# Editing a minibinder against bacterial phytanoyl-CoA dioxygenase

The target, phytanoyl-CoA dioxygenase: MSGLSDVLKNEYTGKLLDLTGVRKPPFVPDLNTKHYRAPLVEAGGGYVQLKKYAGPEIPASEWESLEYTTYKSDPFTFFAPITSPTGKIEMIGAAEVGKEELECVPTPNAEKCPTIMAWLDSIGANYGRVQLLRMKPNTIREARWGLHQDNNNMKNPDSNGWIVRVWHEFTNDATSRLLVRSERFNKKTEYQIPLPAGQQAVVDSERLWHGGAHSGTHTRYALIASFESSPALNDWIQAQVPQFGIAQWPGSDERAQ

The starting minibinder: MSSDDSYSLPDDVAEVLEATGDPDAPRFRRALEDGNNDEQFRLFARFARQRGATDLLRLFEDD

Predicted complex (target, then binder):
């Protein structure tokens, strides 16, 4: 494994740093931890397409009527926390209040979305932060500019499972995508995950560089839930994998090192 | 889709512009604080062009 080597392979990071004579190493997630990792997520290179949701119809009011707010660092992207580290309607990092990602607790929004909560509980695996994303239109350039990796495992002891995100799209918008790259500055590793209404997916959002893209004229809504990797989660993923199996994508050849 | 942040190219660009005394640094910082991604990218593109690094722009633009 060569996390630093992977960063240095991204020549465009080096060019930016060289342009100014100011060198600041990029964040490299610690992929050598002893966390349990779900084999199906690893087989998908950090992304697993799941079947569309087939449970009881989720009323649109469950995502439209929630209380939305923003992260301090991104006041223009709206989230409705269903759980949060404090139990309040606020977007704050669990580590900022001395907590692990899995220690999030319900907010008042949870009472407003019982069908969503029943779905989350039916997965049968340990989850922490759960939030709805409400997203205005942007461009692919904006999504690429905003590519980032999560840090959900910052306070996740090695004896626990690796935290991944489960995704559930609510809006029927052919323009909605989750843009991912296994290497931030390598466009050949990019895939634009289609997100029609009801689409479910699992994304290792700390491993993969990702950003939301949505060029339609209406508001996009999606749920994002942090789950601890476990045999139970892997079993649920196995039950949700489409008939065609684990999809390969341009970045799936670069497995965790 | 998450909070964090350990690494952010726009934040790194702001720091680079500020450290070098680039005339666009205050304007980039304001665009960053305002969430104005178009302005951020426009100023980054100007910076890159002035230094002959326009190949970086292809990473972000449509094919």

All structures and binding outcomes here were computed, not measured, and may be mistaken.

## Val16 to Asn and Ala53 to Val

Binder Val16 rested against target Thr20, while Ala53, in a loop, had no lasting partner. Predicted binding after these edits was sharply reduced. The mutant could not be placed reliably. Polar Asn may suit a hydrophobic helix position poorly, but neither edit was tested alone.

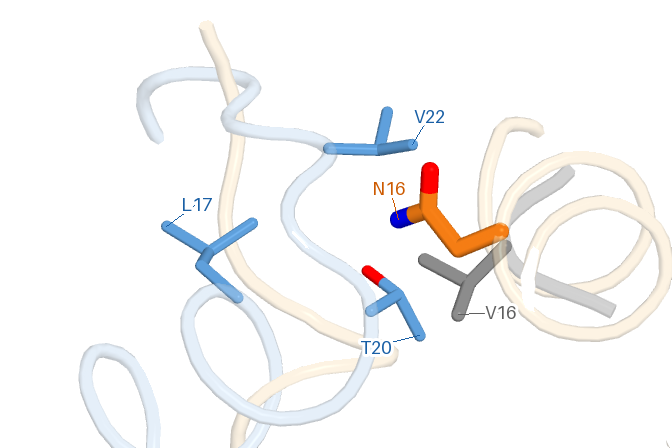
Val16 (gray) to Asn (orange), overlaid on the earlier pose, with target Leu17, Thr20 and Val22 (blue). Throughout, dashed lines are the polar contacts of just the one model drawn; the text counts only contacts that most of the models share.

## Tyr7 to Phe and Asp38 to Leu

Binder Tyr7 touched target Phe27, and Asp38 formed a salt bridge with target Arg141, close to Glu142. In this mutant, modelled binding was diminished. Its placement was uncertain, and losing either the hydroxyl or the charge could have been responsible.

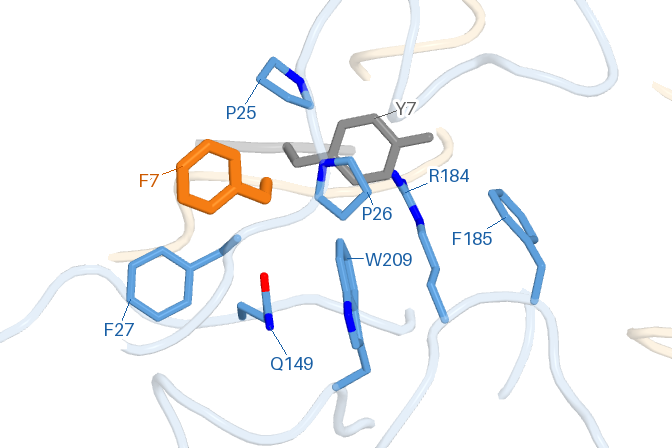
Tyr7 to Phe, with target Phe27, Gln149 and Trp209.

## Phe28 to Lys and Glu33 to Asp

Binder Phe28 lay against target Trp145, while Glu33 made no steady contact. Set against the incumbent, still the starting design, this mutant was predicted to bind far more weakly. No dependable arrangement emerged, perhaps because burying a charge in place of a ring is costly.

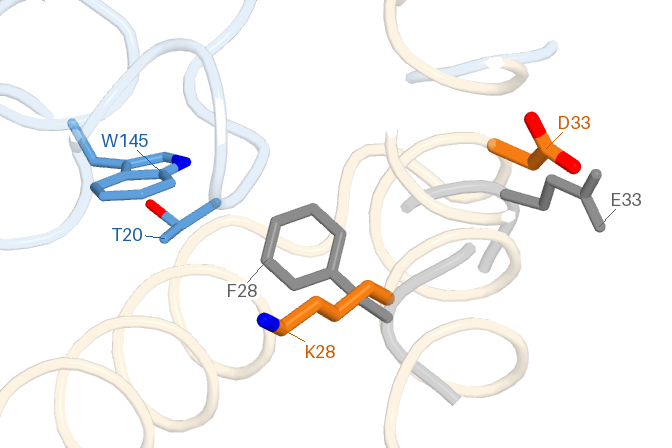
Phe28 to Lys and Glu33 to Asp, with target Thr20 and Trp145.

## Leu9 to Lys and Phe60 to Tyr

Binder Leu9 touched target Trp145 and Phe185, and Phe60 touched target Arg144 and Trp145. These edits undermined the computed interaction. Tyr60 kept both partners but Lys9 held none, suggesting that lost hydrophobic contact mattered.

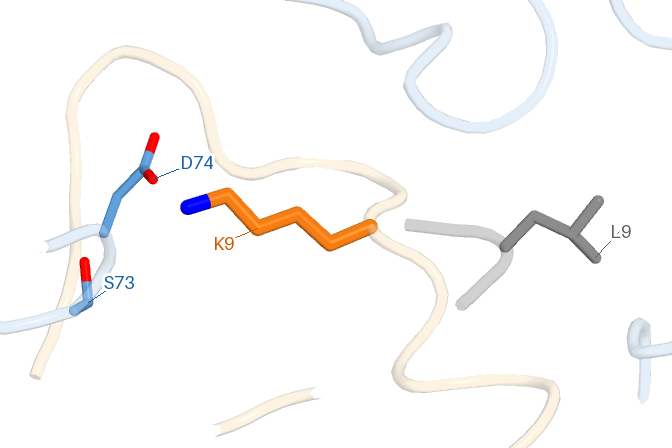
Leu9 to Lys, with the old binder overlaid on the new pose, beside target Ser73 and Asp74.

## Phe44 to Leu and Phe60 to Trp

Both binder phenylalanines leaned on target Trp145, and Phe60 also met target Arg144. Given these edits, binding was expected to be greatly diminished. The resulting pose was unreliable. Shrinking one side chain while enlarging another may have spoiled the fit around that tryptophan.

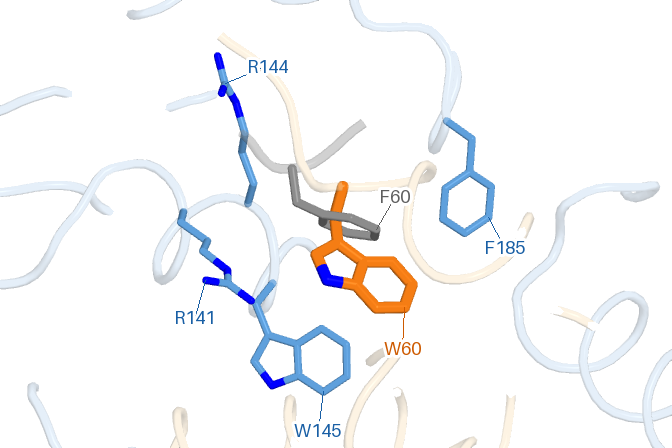
Phe60 to Trp, with target Arg141, Arg144, Trp145 and Phe185.

## Asp38 to Tyr

Binder Asp38, on the third helix, paired with target Arg141 despite the like charge of neighboring Glu142. Predicted binding after this edit was reduced, and the mutant's position was unclear. Together with the earlier Leu mutant, this suggested that the salt bridge outweighed the repulsion.

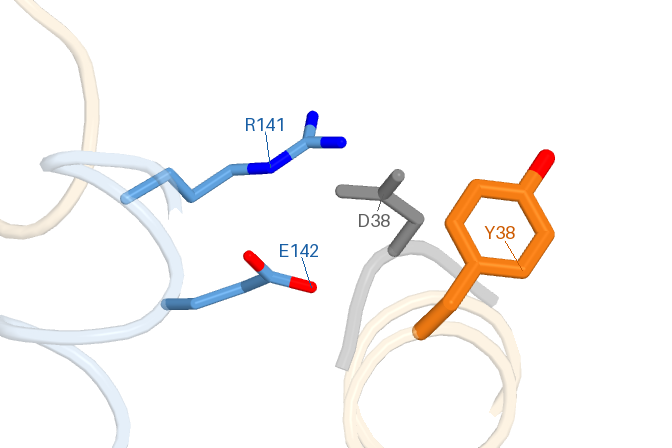
Asp38 to Tyr, with target Arg141 and Glu142.

## Val13 to Tyr and Asp34 to Phe

Binder Val13 grazed target Trp145, and Asp34 had no regular partner. In this mutant, modelled binding was roughly preserved, and the incumbent stayed. Tyr13 brushed target Leu16, and Phe34 brushed target Ser73 and Pro75, probably too lightly to help. Binder Glu61 lost its backbone hydrogen bond to target Arg144.

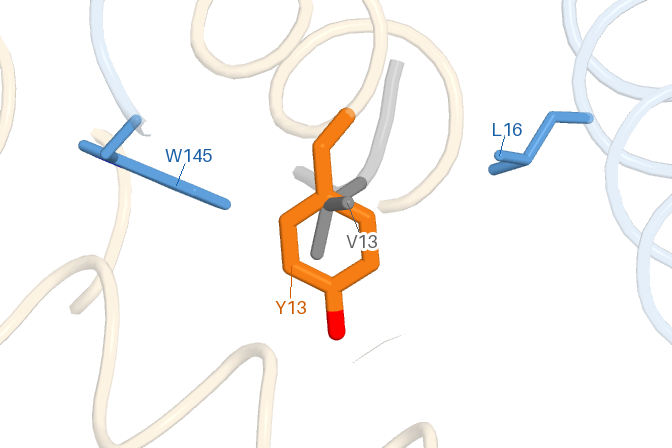
Val13 to Tyr, with target Leu16 and Trp145.

## Asp55 to Phe and Asp63 to Glu

Binder Asp55 made no lasting contact, while terminal Asp63 formed a salt bridge with target Lys187. Set against the incumbent, the mutant was predicted to be about equivalent and was not kept. Neither new residue engaged the target, and binder Glu61 again lost its bond to target Arg144, so those links appeared dispensable.

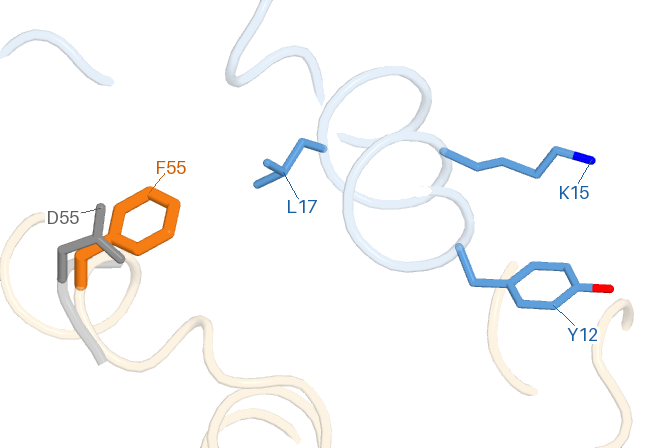
Asp55 to Phe, with target Tyr12, Lys15 and Leu17.

## Asp4 to Pro

Asp4, in the binder's opening loop, only skimmed target Asn151. This edit reinforced the computed interaction, and the mutant became the incumbent. Pro4 nestled among target Tyr71, Met91, Ile92, Gly93 and Arg129. Its nonpolar ring probably suited this largely hydrophobic patch and may have stiffened the loop.

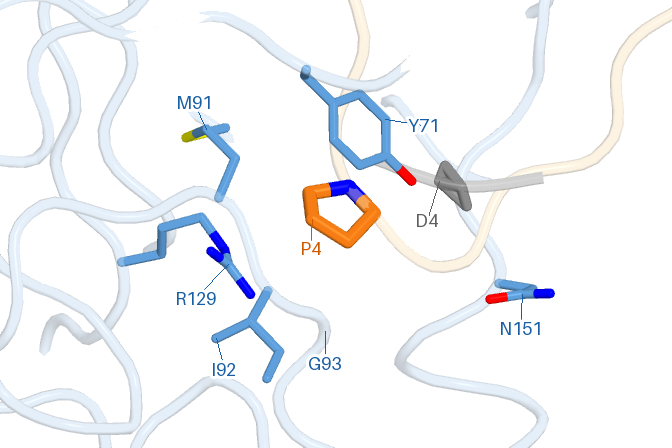
Asp4 to Pro, with target Tyr71, Met91, Ile92, Gly93 and Arg129.

## Phe28 to Trp and Leu59 to Trp

Binder Phe28 touched target Trp145, while Leu59 met target Phe185 and made a backbone hydrogen bond to target Arg181. Given these edits, much weaker binding was expected. Those contacts survived, Trp59 reached target Lys9, and binder Asp5 bonded to target Ala94. The contacts did not explain the drop, though crowding was possible.

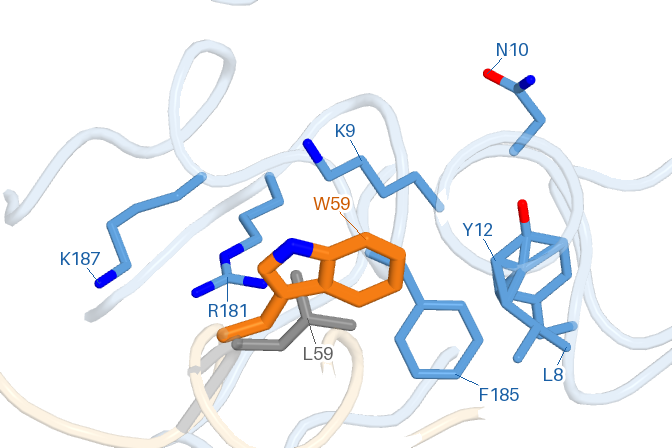
Leu59 to Trp, with target Lys9, Arg181 and Phe185.

## Ser6 to Leu

Ser6, in the binder's strand, sat against target His148. Predicted binding after this edit was reduced. Leu6 kept that contact, but binder Val16 left target Thr20, and the helices gained target Tyr12, Leu16 and Leu19. The extra bulk may have altered the binder's seating.

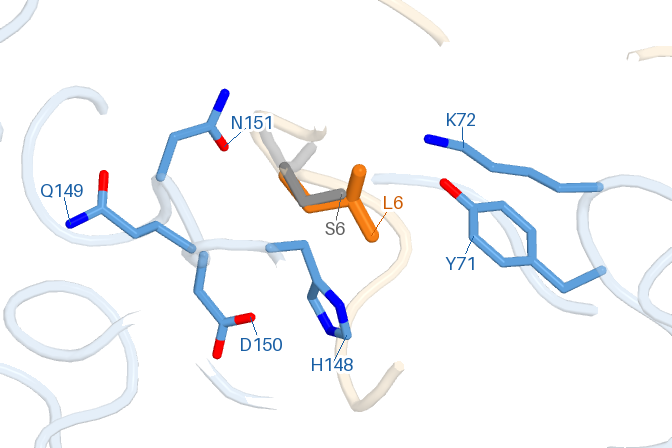
Ser6 to Leu, with target Tyr71, His148 and Asn151.

## Tyr7 to Met

In the incumbent, Tyr7 shared a backbone hydrogen bond with target Gln149 and lay against target Asn151. By comparison, the mutant was a weaker predicted binder. The pose shifted, Met7 reached target Trp209, and binder Met1 lost contacts with target His148, Trp167 and Ile224. Tyrosine may have helped align the strand.

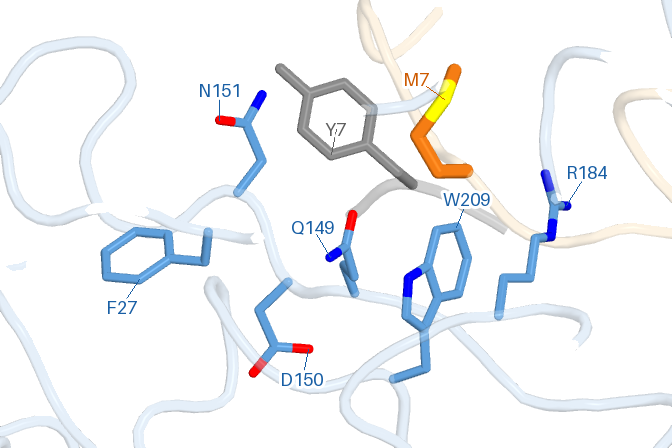
Tyr7 to Met, with target Gln149, Asn151 and Trp209.

## Leu9 to Ile and Asp55 to Glu

Binder Leu9 now touched target Trp145, Arg184 and Phe185, while Asp55 remained unengaged. These edits reinforced the modelled interaction, and both joined Pro4 in the incumbent. In a shifted pose, Ile9 retained Trp145 and Phe185, Glu55 found no steady partner, and Met1 lost the same contacts as in the previous mutant. Isoleucine's branching may have fitted better, but the contacts left the gain unexplained.

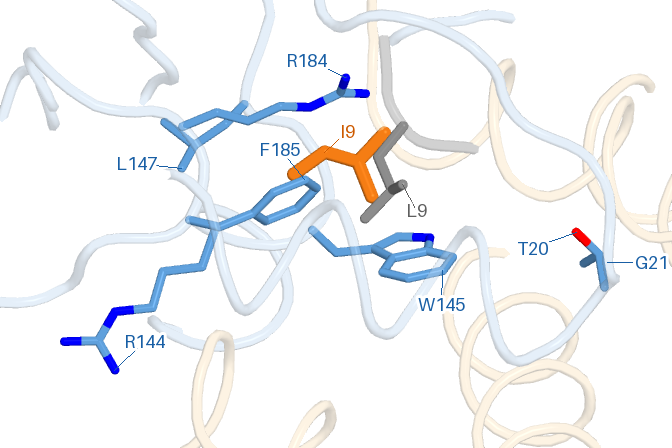
Leu9 to Ile, with target Trp145, Arg184 and Phe185.

## Phe60 to Met

Phe60, on the binder's fourth helix, pressed against target Arg144 and Trp145. Given this edit, binding was expected to fall steeply. The binder moved, bringing Met60 to target Asp6, Val7 and Tyr12 and breaking salt bridges to target Arg141 and Lys187. The flat ring had probably anchored the pose as a flexible chain could not.

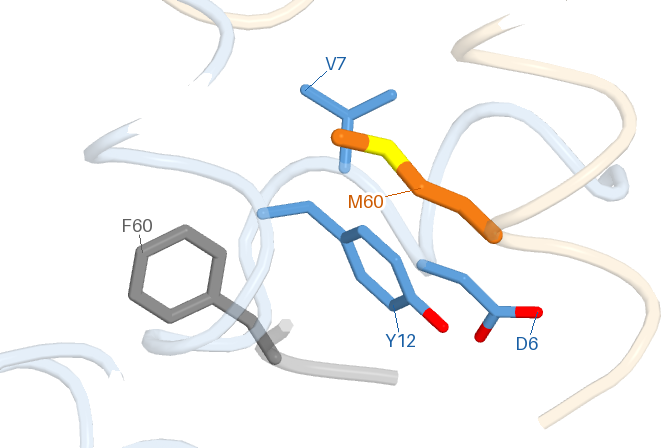
Phe60 to Met, with the old binder overlaid on the new pose, beside target Asp6, Val7 and Tyr12.

## Phe41 to Tyr and Leu59 to Ala

Binder Phe41 touched target Arg141 and Trp145, and Leu59 engaged target Arg181 and Phe185. With these edits, improved binding was expected, and both were kept. The new residues held the same partners, while binder Ser2 gained backbone hydrogen bonds to target Gln131 and His148, and Pro4 regained target Tyr71. A smaller residue at 59 may have eased the fit, but neither edit was isolated.

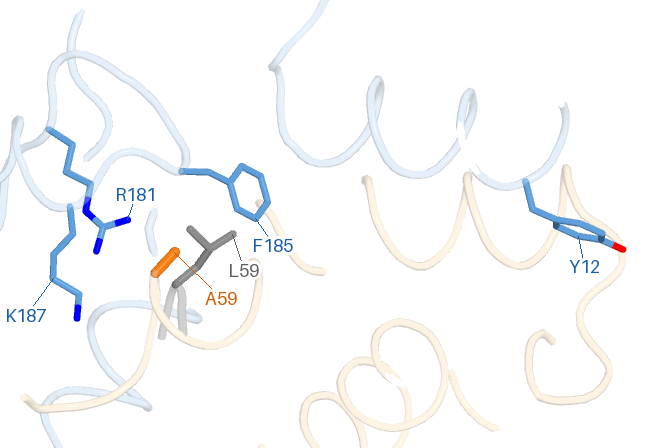
Leu59 to Ala, with target Tyr12, Arg181, Phe185 and Lys187.

## The resulting design

The best design combined Asp4 to Pro, Leu9 to Ile, Phe41 to Tyr, Asp55 to Glu and Leu59 to Ala, and was predicted to bind far better than the start.

Its sequence: MSSPDSYSIPDDVAEVLEATGDPDAPRFRRALEDGNNDEQYRLFARFARQRGATELLRAFEDD

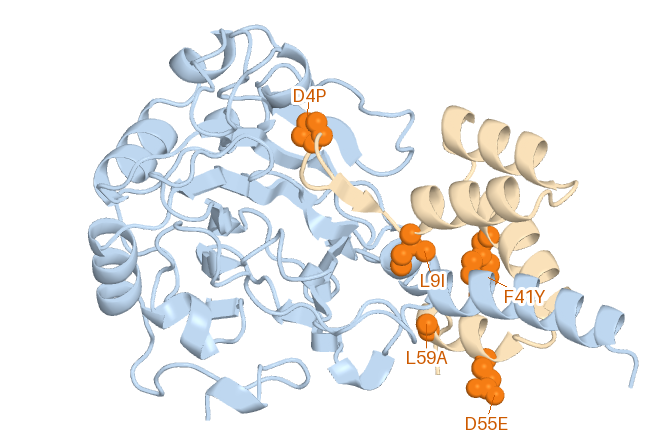
The final complex, with the target pale blue, the binder pale orange and the changed side chains as orange spheres.

## What this target wants

The predictions favored a close hydrophobic fit around target Trp145, built from binder Ile9, Pro10, Phe28, Tyr41, Phe44 and Phe60, with an acidic residue at 38 facing target Arg141. In the binder's opening segment they favored proline at 4 against target Tyr71 and Met91, small serine at 6, and tyrosine at 7 beside target Gln149 and Asn151.

They disfavored replacing binder Phe60 or Tyr7 with Met, enlarging Ser6 to Leu, and removing the charge at 38. Less certainly, because those edits came in pairs, they argued against Lys at 9 or 28, Asn at 16, Leu at 44, and Trp at 28, 59 or 60.